Biochemist: The target is a bacterial DUF2791 family P-loop domain-containing protein.

Target sequence: MQIRLKGFDTDLLQEVGCKVRDLYAANSEVPERIRSRADDTYVESLAMAVTGDLGGKIGIAPRIFLKKLVGEVLDRIDQFEDFDPRQHYALTISDTELSPVERAARRADSTDDIELDL

Starting binder sequence: GEEEQEAYLRAFFEDAAEALERMIRRALKGPITAEELLDIIEEYMDLIFLLAPAMVDPEILEEEEAYFEERLRELARRFREALRRQEERQ

Here is the predicted structure of the unmutated complex.
Amino acid sequence: MQIRLKGFDTDLLQEVGCKVRDLYAANSEVPERIRSRADDTYVESLAMAVTGDLGGKIGIAPRIFLKKLVGEVLDRIDQFEDFDPRQHYALTISDTELSPVERAARRADSTDDIELDL
Amino acid sequence: GEEEQEAYLRAFFEDAAEALERMIRRALKGPITAEELLDIIEEYMDLIFLLAPAMVDPEILEEEEAYFEERLRELARRFREALRRQEERQ
Repeated sequence: MQIRLKGFDTDLLQEVGCKVRDLYAANSEVPERIRSRADDTYVESLAMAVTGDLGGKIGIAPRIFLKKLVGEVLDRIDQFEDFDPRQHYALTISDTELSPVERAARRADSTDDIELDL
Repeated sequence: GEEEQEAYLRAFFEDAAEALERMIRRALKGPITAEELLDIIEEYMDLIFLLAPAMVDPEILEEEEAYFEERLRELARRFREALRRQEERQ
């Protein structure tokens, strides 16, 4: 029996993210800056962080992941010579930017974080 | 239900189209041909469609695919028009 949820979908999300980064870089004035600062390892970590913040359900991560990758990471690398996402970017996902489906998934994850006290 | 999945998929496509628009506007600052512009749109569209099956049931995706493709064709027409006007200025 094959487990297809997080492992498969997470790899696809990371792969698509790297391809979007490459497409972005190929059409930027600073392609090597983008490729070096948003390298494969960073794109992978961002995909994992968004997925985890949204309850670990990969099916609701793609919208927010691409929005953060392009609009907050790649755009800033392109615009700001000194921007290093590992040092200067902290992922923040507010409830107001989430759809109802995404908010429900995040809320379920918060409930699951409640630990038993002894 | 089905209505919630349709709304969610449409929100995804609209946000993806906004990201594509940002990339195209950057590409237009440089020397780009109409063929290169179309290639960016098609490649990005292919990537977006790779993610969509993870987000909704396949029946919903089939129903919404024509909607998304038409929206992207409209965007492509707008950018080709903008490029043509830019070339006429030079």

Structural biologist: The structures are computed, and every effect on binding is a prediction drawn from them, not a measurement.

Biochemist: The first round changes the binder's first helix with M23L. What happens?

Structural biologist: Predicted binding is reduced, so the starting sequence remains the working design. The binder's M23 rests against the target's Y24, and with leucine there is no reliable placement of the binder. Both side chains are hydrophobic, but the shorter, branched leucine may not follow the ring as well as flexible methionine does.

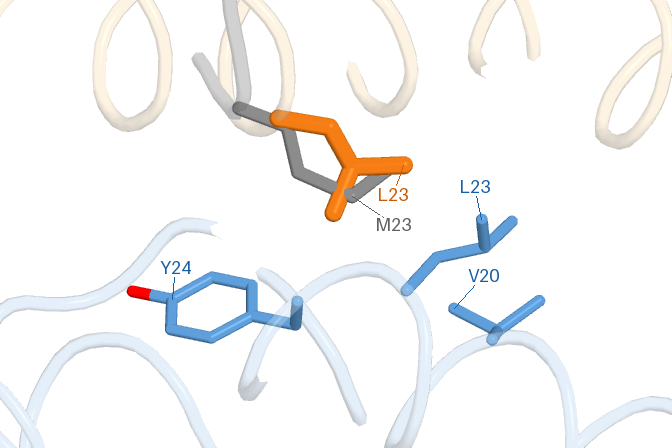
M23L near the target's V20, L23 and Y24, with the old side chain gray, the new one orange and target residues blue. Each close-up shows one of several predicted models, with close polar atoms joined by dashes; the text goes by what most predictions agree on, which may be fewer bonds.

Biochemist: What about R22A + R26F, on the same helix?

Structural biologist: Computed binding goes down sharply. The binder's R22 forms a salt bridge with the target's D75, while R26 pairs with the target's D75 and D78 and hydrogen-bonds to its Y24. Alanine and phenylalanine offer these acids no positive charge, which could explain why the binding arrangement becomes uncertain. The two effects can't be separated.

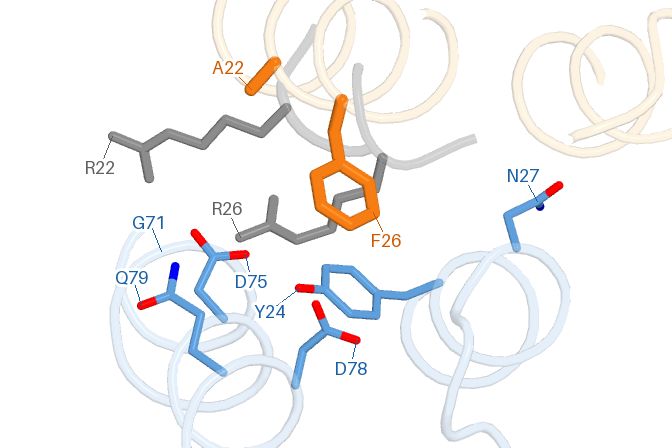
R22A + R26F laid onto the earlier pose, near the target's Y24, D75 and D78.

Biochemist: And L47P, in the second helix?

Structural biologist: It is predicted to destabilize the complex severely. The binder's L47 lies against the target's V16, K19 and V20, and the variant has no convincing docked position. Proline lacks both leucine's reach and the backbone NH that a helix needs, so it probably costs the contact and distorts the helix too.

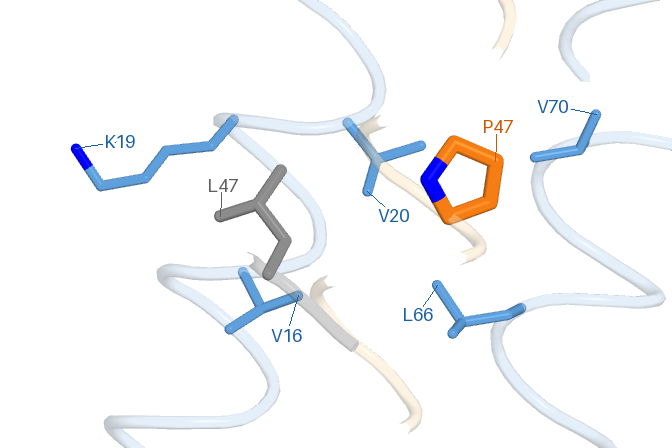
L47P superimposed on the earlier pose, beside the target's V16, K19 and V20.

Biochemist: How does R26K + G30N fare?

Structural biologist: Predicted binding is improved, and this becomes the working design. The binder's K26 keeps arginine's hydrogen bond to the target's Y24 and salt bridge to its D78. It now also packs against D78, though the bridge to the target's D75 goes. In the binder's loop, G30 has no lasting contact, whereas N30 just grazes the target's E29. Keeping a positive charge probably suits this acidic patch, but neither change can take the credit alone.

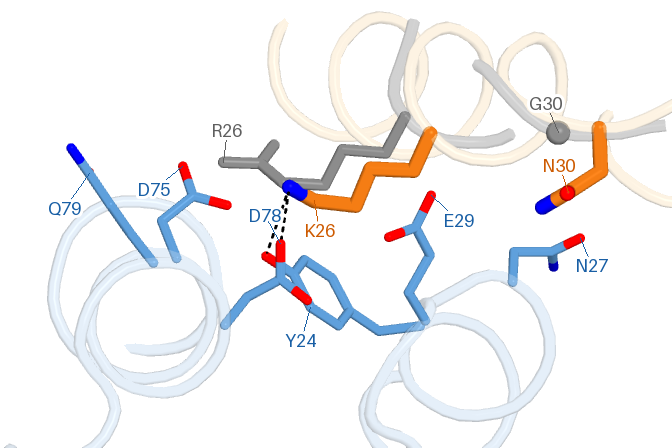
R26K + G30N with the target's Y24, E29, D75 and D78.

Biochemist: What does G1M do on that background?

Structural biologist: Predicted binding is essentially unchanged, and the change isn't kept. Neither residue at the binder's N-terminus holds a contact with the target. Elsewhere, the binder's K26 picks up a salt bridge to the target's D75, and the binder's Y44 leaves the target's V20, with no evident net effect.

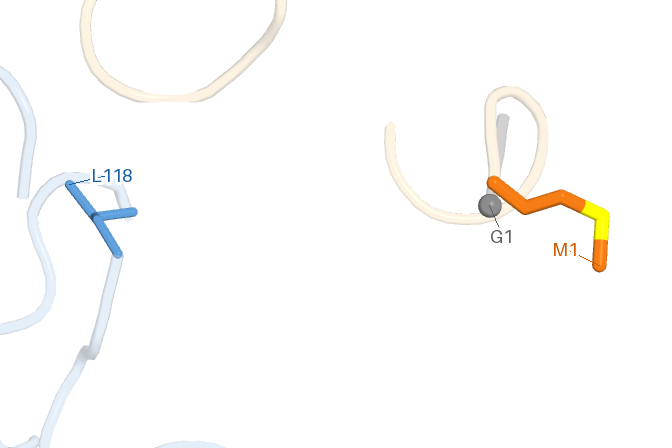
G1M with the target's L118.

Biochemist: Next is R22P + E43Q, one change in each helix.

Structural biologist: That ranks far worse than the working design. Beforehand, the binder's R22 pairs with the target's D75 and its E43 leans on the target's L23; afterward, the complex can't be modelled with confidence. Proline is the chemical suspect, since it removes a charge and strains a helix, but this round alone can't assign blame.

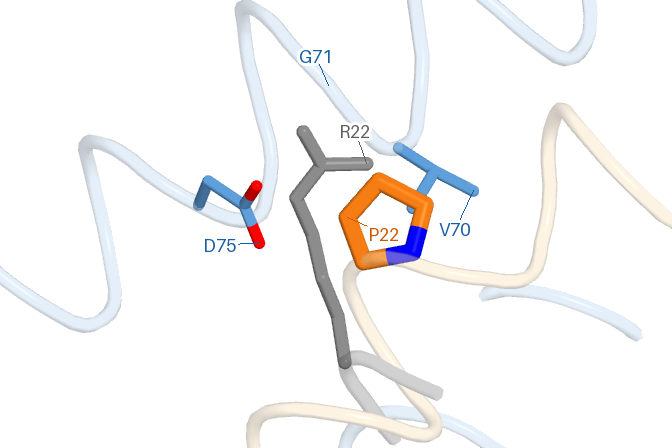
R22P near the target's V70, G71 and D75.

Biochemist: F12H exchanges one ring for another. What is the result?

Structural biologist: It is expected to hurt badly. The binder's F12 sits against the target's P62, R63 and L66, and the histidine variant finds no dependable position. Proline, leucine and the stem of arginine offer a largely nonpolar surface, which a smaller, more polar ring probably covers poorly.

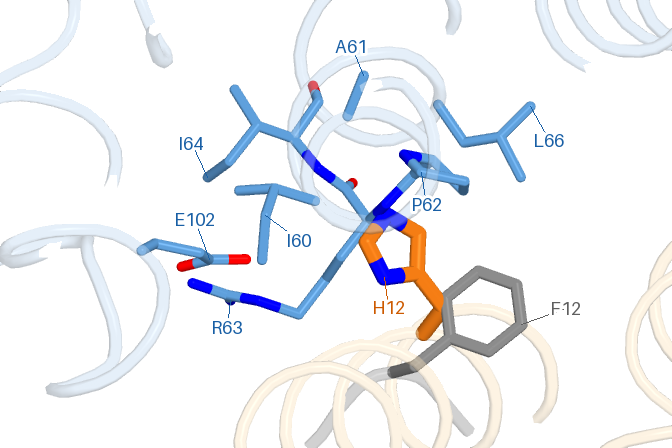
F12H laid onto the earlier pose, among target residues including P62, R63 and L66.

Biochemist: And R22F by itself?

Structural biologist: Computed binding drops steeply. The salt bridge to the target's D75 disappears, and phenylalanine only brushes the target's V70. The binder also shifts, so its M23, L50 and L51 lose contact with the target's L23, V16 and L13, respectively. That suggests the arginine helps hold the wider interface in register.

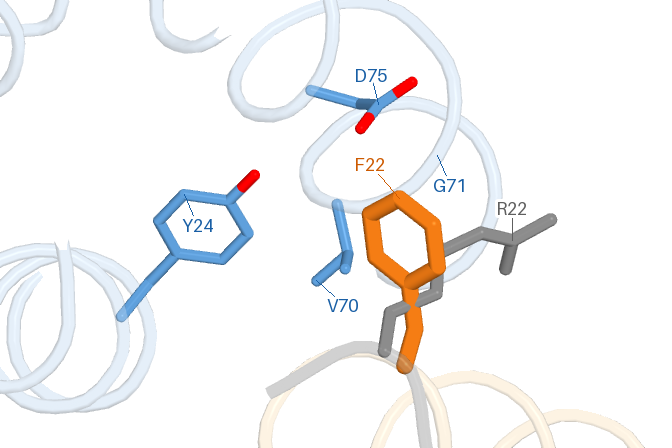
R22F with the target's Y24, V70, G71 and D75.

Biochemist: What comes of Y44H?

Structural biologist: Predicted binding is greatly reduced. In the working design, the binder's Y44 covers the target's V20 and L23. The histidine model is too uncertain to show new contacts, but a smaller, more polar ring is plausibly a poor partner for those aliphatic side chains.

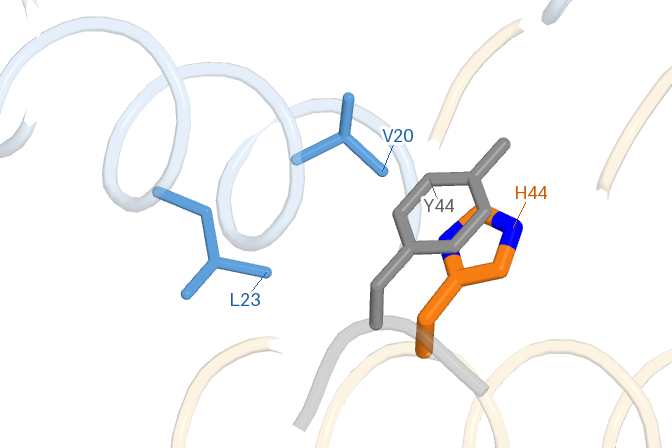
Y44H beside the target's V20 and L23.

Biochemist: How about F12Y + A19K?

Structural biologist: The pair is predicted to destabilize the complex strongly. The binder's F12 normally meets the target's P62, R63 and L66, and its A19 meets the target's V70; the variant has no well-defined binding mode. A hydroxyl or a charge can be costly to bury, and lysine may also be repelled by the target's K67. Either change, or both, could be responsible.

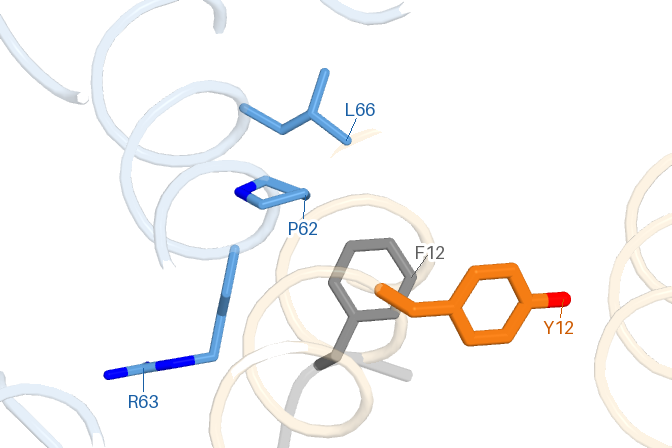
F12Y overlaid on the earlier pose, with the target's P62, R63 and L66.

Biochemist: What does Q5L do, near the start of the first helix?

Structural biologist: It ranks worse. Neither glutamine nor leucine touches the target consistently, so direct contacts don't explain it. Farther off, the binder's Y8 loses a hydrogen bond to the target's E102 and its L51 leaves the target's L13, while its K26 gains the bridge to the target's D75. The effect may be indirect.

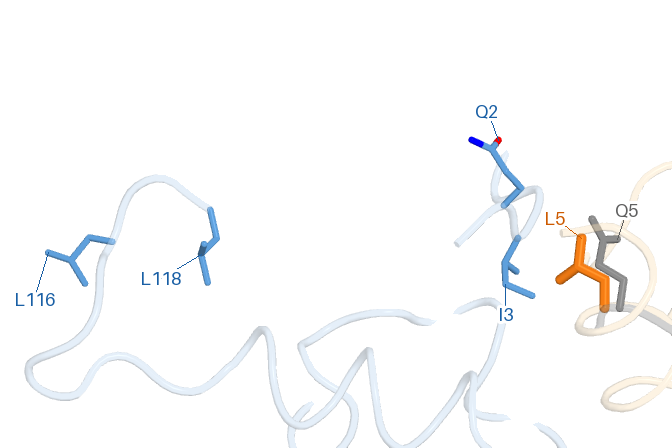
Q5L with the target's Q2, I3, L116 and L118.

Biochemist: And Y8W, a turn along?

Structural biologist: Computed binding goes far down. The binder's Y8 nestles against the target's I60 and E102, hydrogen-bonding to E102 and to the backbone of I60. With tryptophan, no trustworthy arrangement emerges. It is bulkier and lacks the hydroxyl, so this site likely depends on tyrosine's shape and hydrogen bonding.

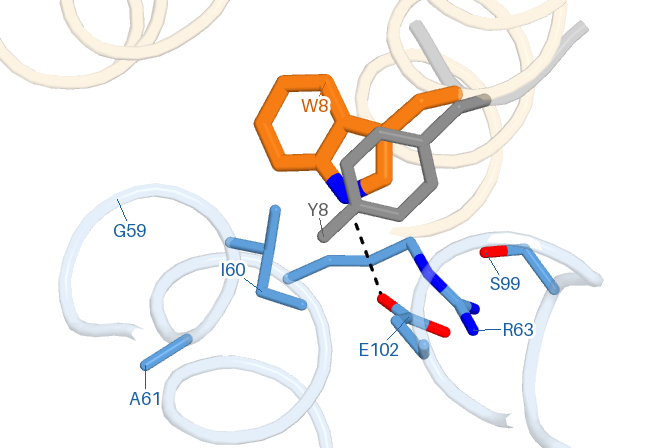
Y8W among target residues including G59, I60 and E102.

Biochemist: Back at binder position 44, how does Y44M do?

Structural biologist: It ranks much worse. Tyrosine touches the target's V20 and L23, whereas methionine touches its L23 and L66. The binder's F12 meanwhile loses the target's L66, and its Y8 gains contact with the target's G59 but drops the hydrogen bond to E102. Taken with histidine, this suggests that neither a ring nor hydrophobicity is enough, and that tyrosine's size and shape matter.

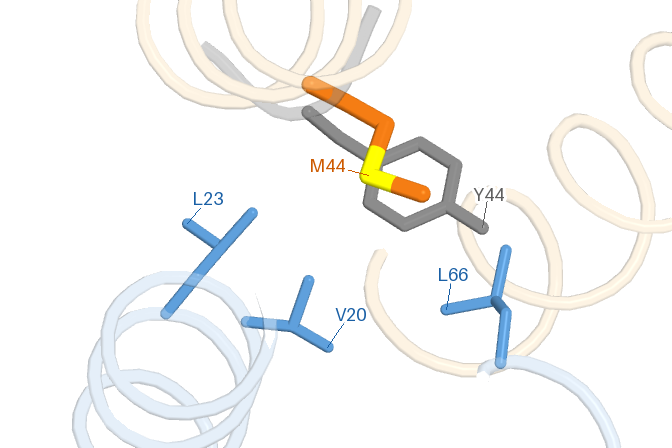
Y44M with the target's V20, L23 and L66.

Biochemist: What happens with E43Q alone?

Structural biologist: Computed binding stays about level, and the working design keeps E43. Glutamine leans on the target's L23 as glutamate does, so the charge seems dispensable. The binder's Y44 loses the target's V20, again without apparent cost. This points to proline as the damaging half of R22P + E43Q.

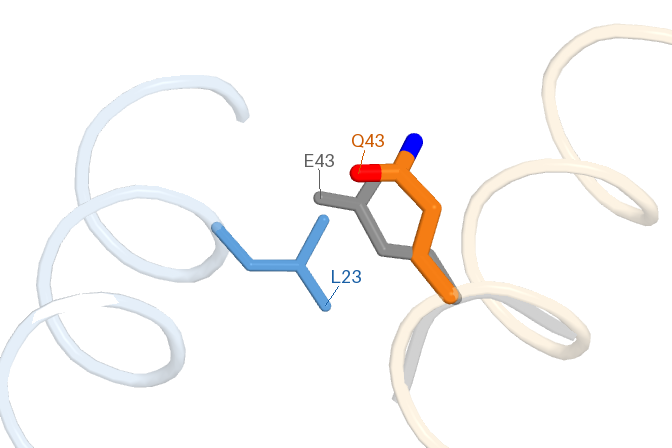
E43Q beside the target's L23.

Biochemist: And R22Y?

Structural biologist: Predicted binding is reduced, though less than with phenylalanine. Tyrosine gives up the salt bridge to the target's D75 and makes no lasting contact of its own, and the binder's L51 loses the target's L13. The binder's K26 takes up a bridge to that aspartate, which may soften the loss.

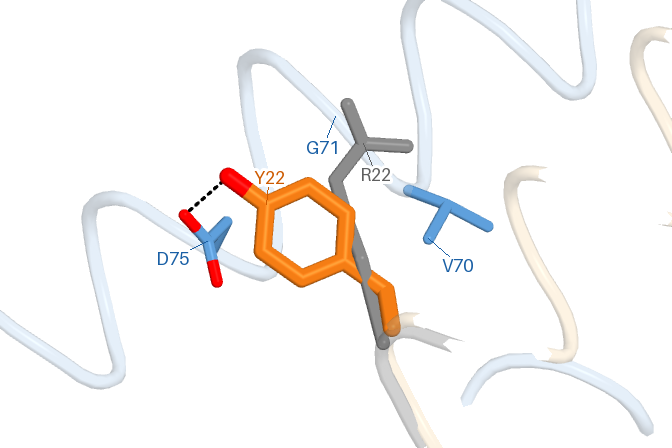
R22Y near the target's V70, G71 and D75.

Biochemist: Where does K26A + L51Q land?

Structural biologist: It is expected to hurt a great deal. The binder's K26 engages the target's Y24 and D78, while its L51 fits among the target's L12, L13, V16, P62 and L66. The variant can't be placed reliably. One change removes a salt bridge and the other puts an amide in a hydrophobic pocket, so both are plausible causes.

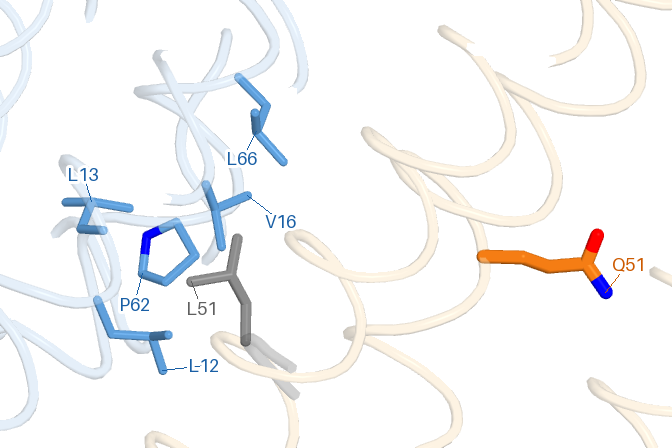
L51Q laid onto the earlier pose, with the target's L12, L13, V16, P62 and L66.

Biochemist: What about L50Y + L51F?

Structural biologist: Predicted binding is sharply reduced. The binder's L50 touches the target's V16, next to the pocket that the binder's L51 occupies. With both rings in place, the docking becomes uncertain. They may be too bulky or rigid for a surface that accommodates leucine, although neither is tried alone.

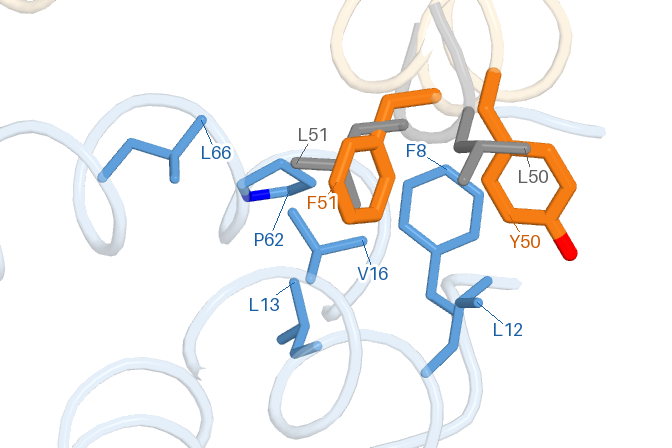
L50Y + L51F among target residues including L12, L13, V16, P62 and L66.

Biochemist: What does E36Q do, in the second helix?

Structural biologist: Computed binding goes up, and the change joins the working design. Neither residue has a steady target contact. Elsewhere, the binder's K26 gains the bridge to the target's D75, its Y8 loses the hydrogen bond to the target's E102, and its Y44 leaves the target's V20. Those shifts also occur in rounds with no gain, so they don't explain this one. Removing a negative charge might ease longer-range repulsion, but that is conjecture.

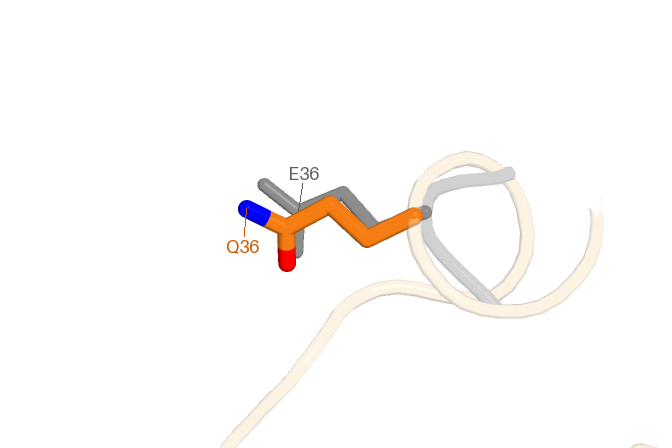
E36Q, with no target residue close enough to be drawn.

Biochemist: And A19I?

Structural biologist: It is predicted to stabilize the complex, and it is kept. The binder's A19 reaches only the target's V70, while isoleucine spans the target's L66, K67 and V70. The binder's D15 also gains contact with the target's K67, though its E43 leaves the target's L23. The larger hydrophobic side chain probably fills space that alanine leaves open.

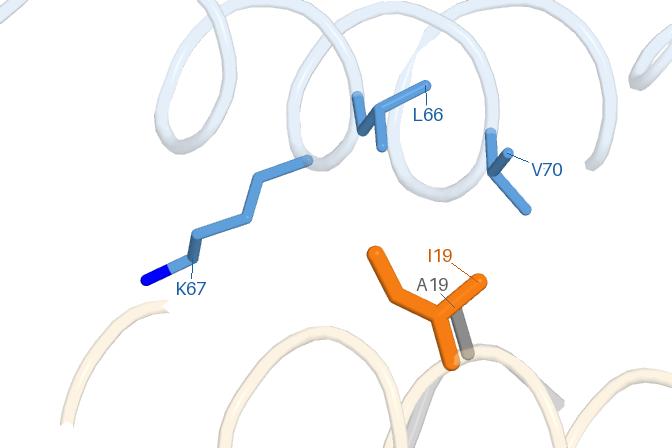
A19I against the target's L66, K67 and V70.

Biochemist: Which design is the best overall?

Structural biologist: The one carrying A19I + R26K + G30N + E36Q. It ranks far better than the start, and its interface is predicted with confidence.

Final binder sequence: GEEEQEAYLRAFFEDAAEILERMIRKALKNPITAEQLLDIIEEYMDLIFLLAPAMVDPEILEEEEAYFEERLRELARRFREALRRQEERQ

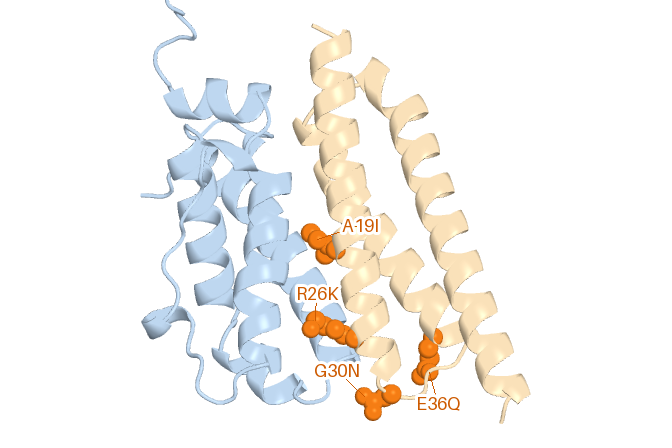
The whole final complex, with the target pale blue, the binder pale orange and the side chains that differ from the start as orange spheres.

Biochemist: So what does this target want from a binder?

Structural biologist: The predictions favor two helices presenting a closely fitted hydrophobic face. On the first, the binder's F12 covers the target's P62, R63 and L66, its I19 covers the target's L66, K67 and V70, and its M23 meets the target's L23 and Y24. On the second, the binder's I40 and Y44 meet the target's L23, and its L47, L50 and L51 lie along the target's helix from L12 to V20. The binder's L51 and M55 also reach the target's P62.

Around that face, they favor specific polar partners: tyrosine at binder position 8 to hydrogen-bond with the target's backbone at G59 and I60, and positive side chains at binder positions 22 and 26 for the target's acidic D75 and D78 patch. The binder's D15 pairs with the target's R63, though no round varies it. Away from the contacts, glutamine is favored over glutamate at binder position 36.

The predictions argue against proline in the helices, removing those positive charges, and making the hydrophobic face more polar. Extra bulk is favored where the binder's small A19 appears to leave room, but not as tryptophan at position 8 or as paired aromatics at 50 and 51. Even the conservative M23L ranks worse, so the predictions favor matching each site's shape as well as its chemistry.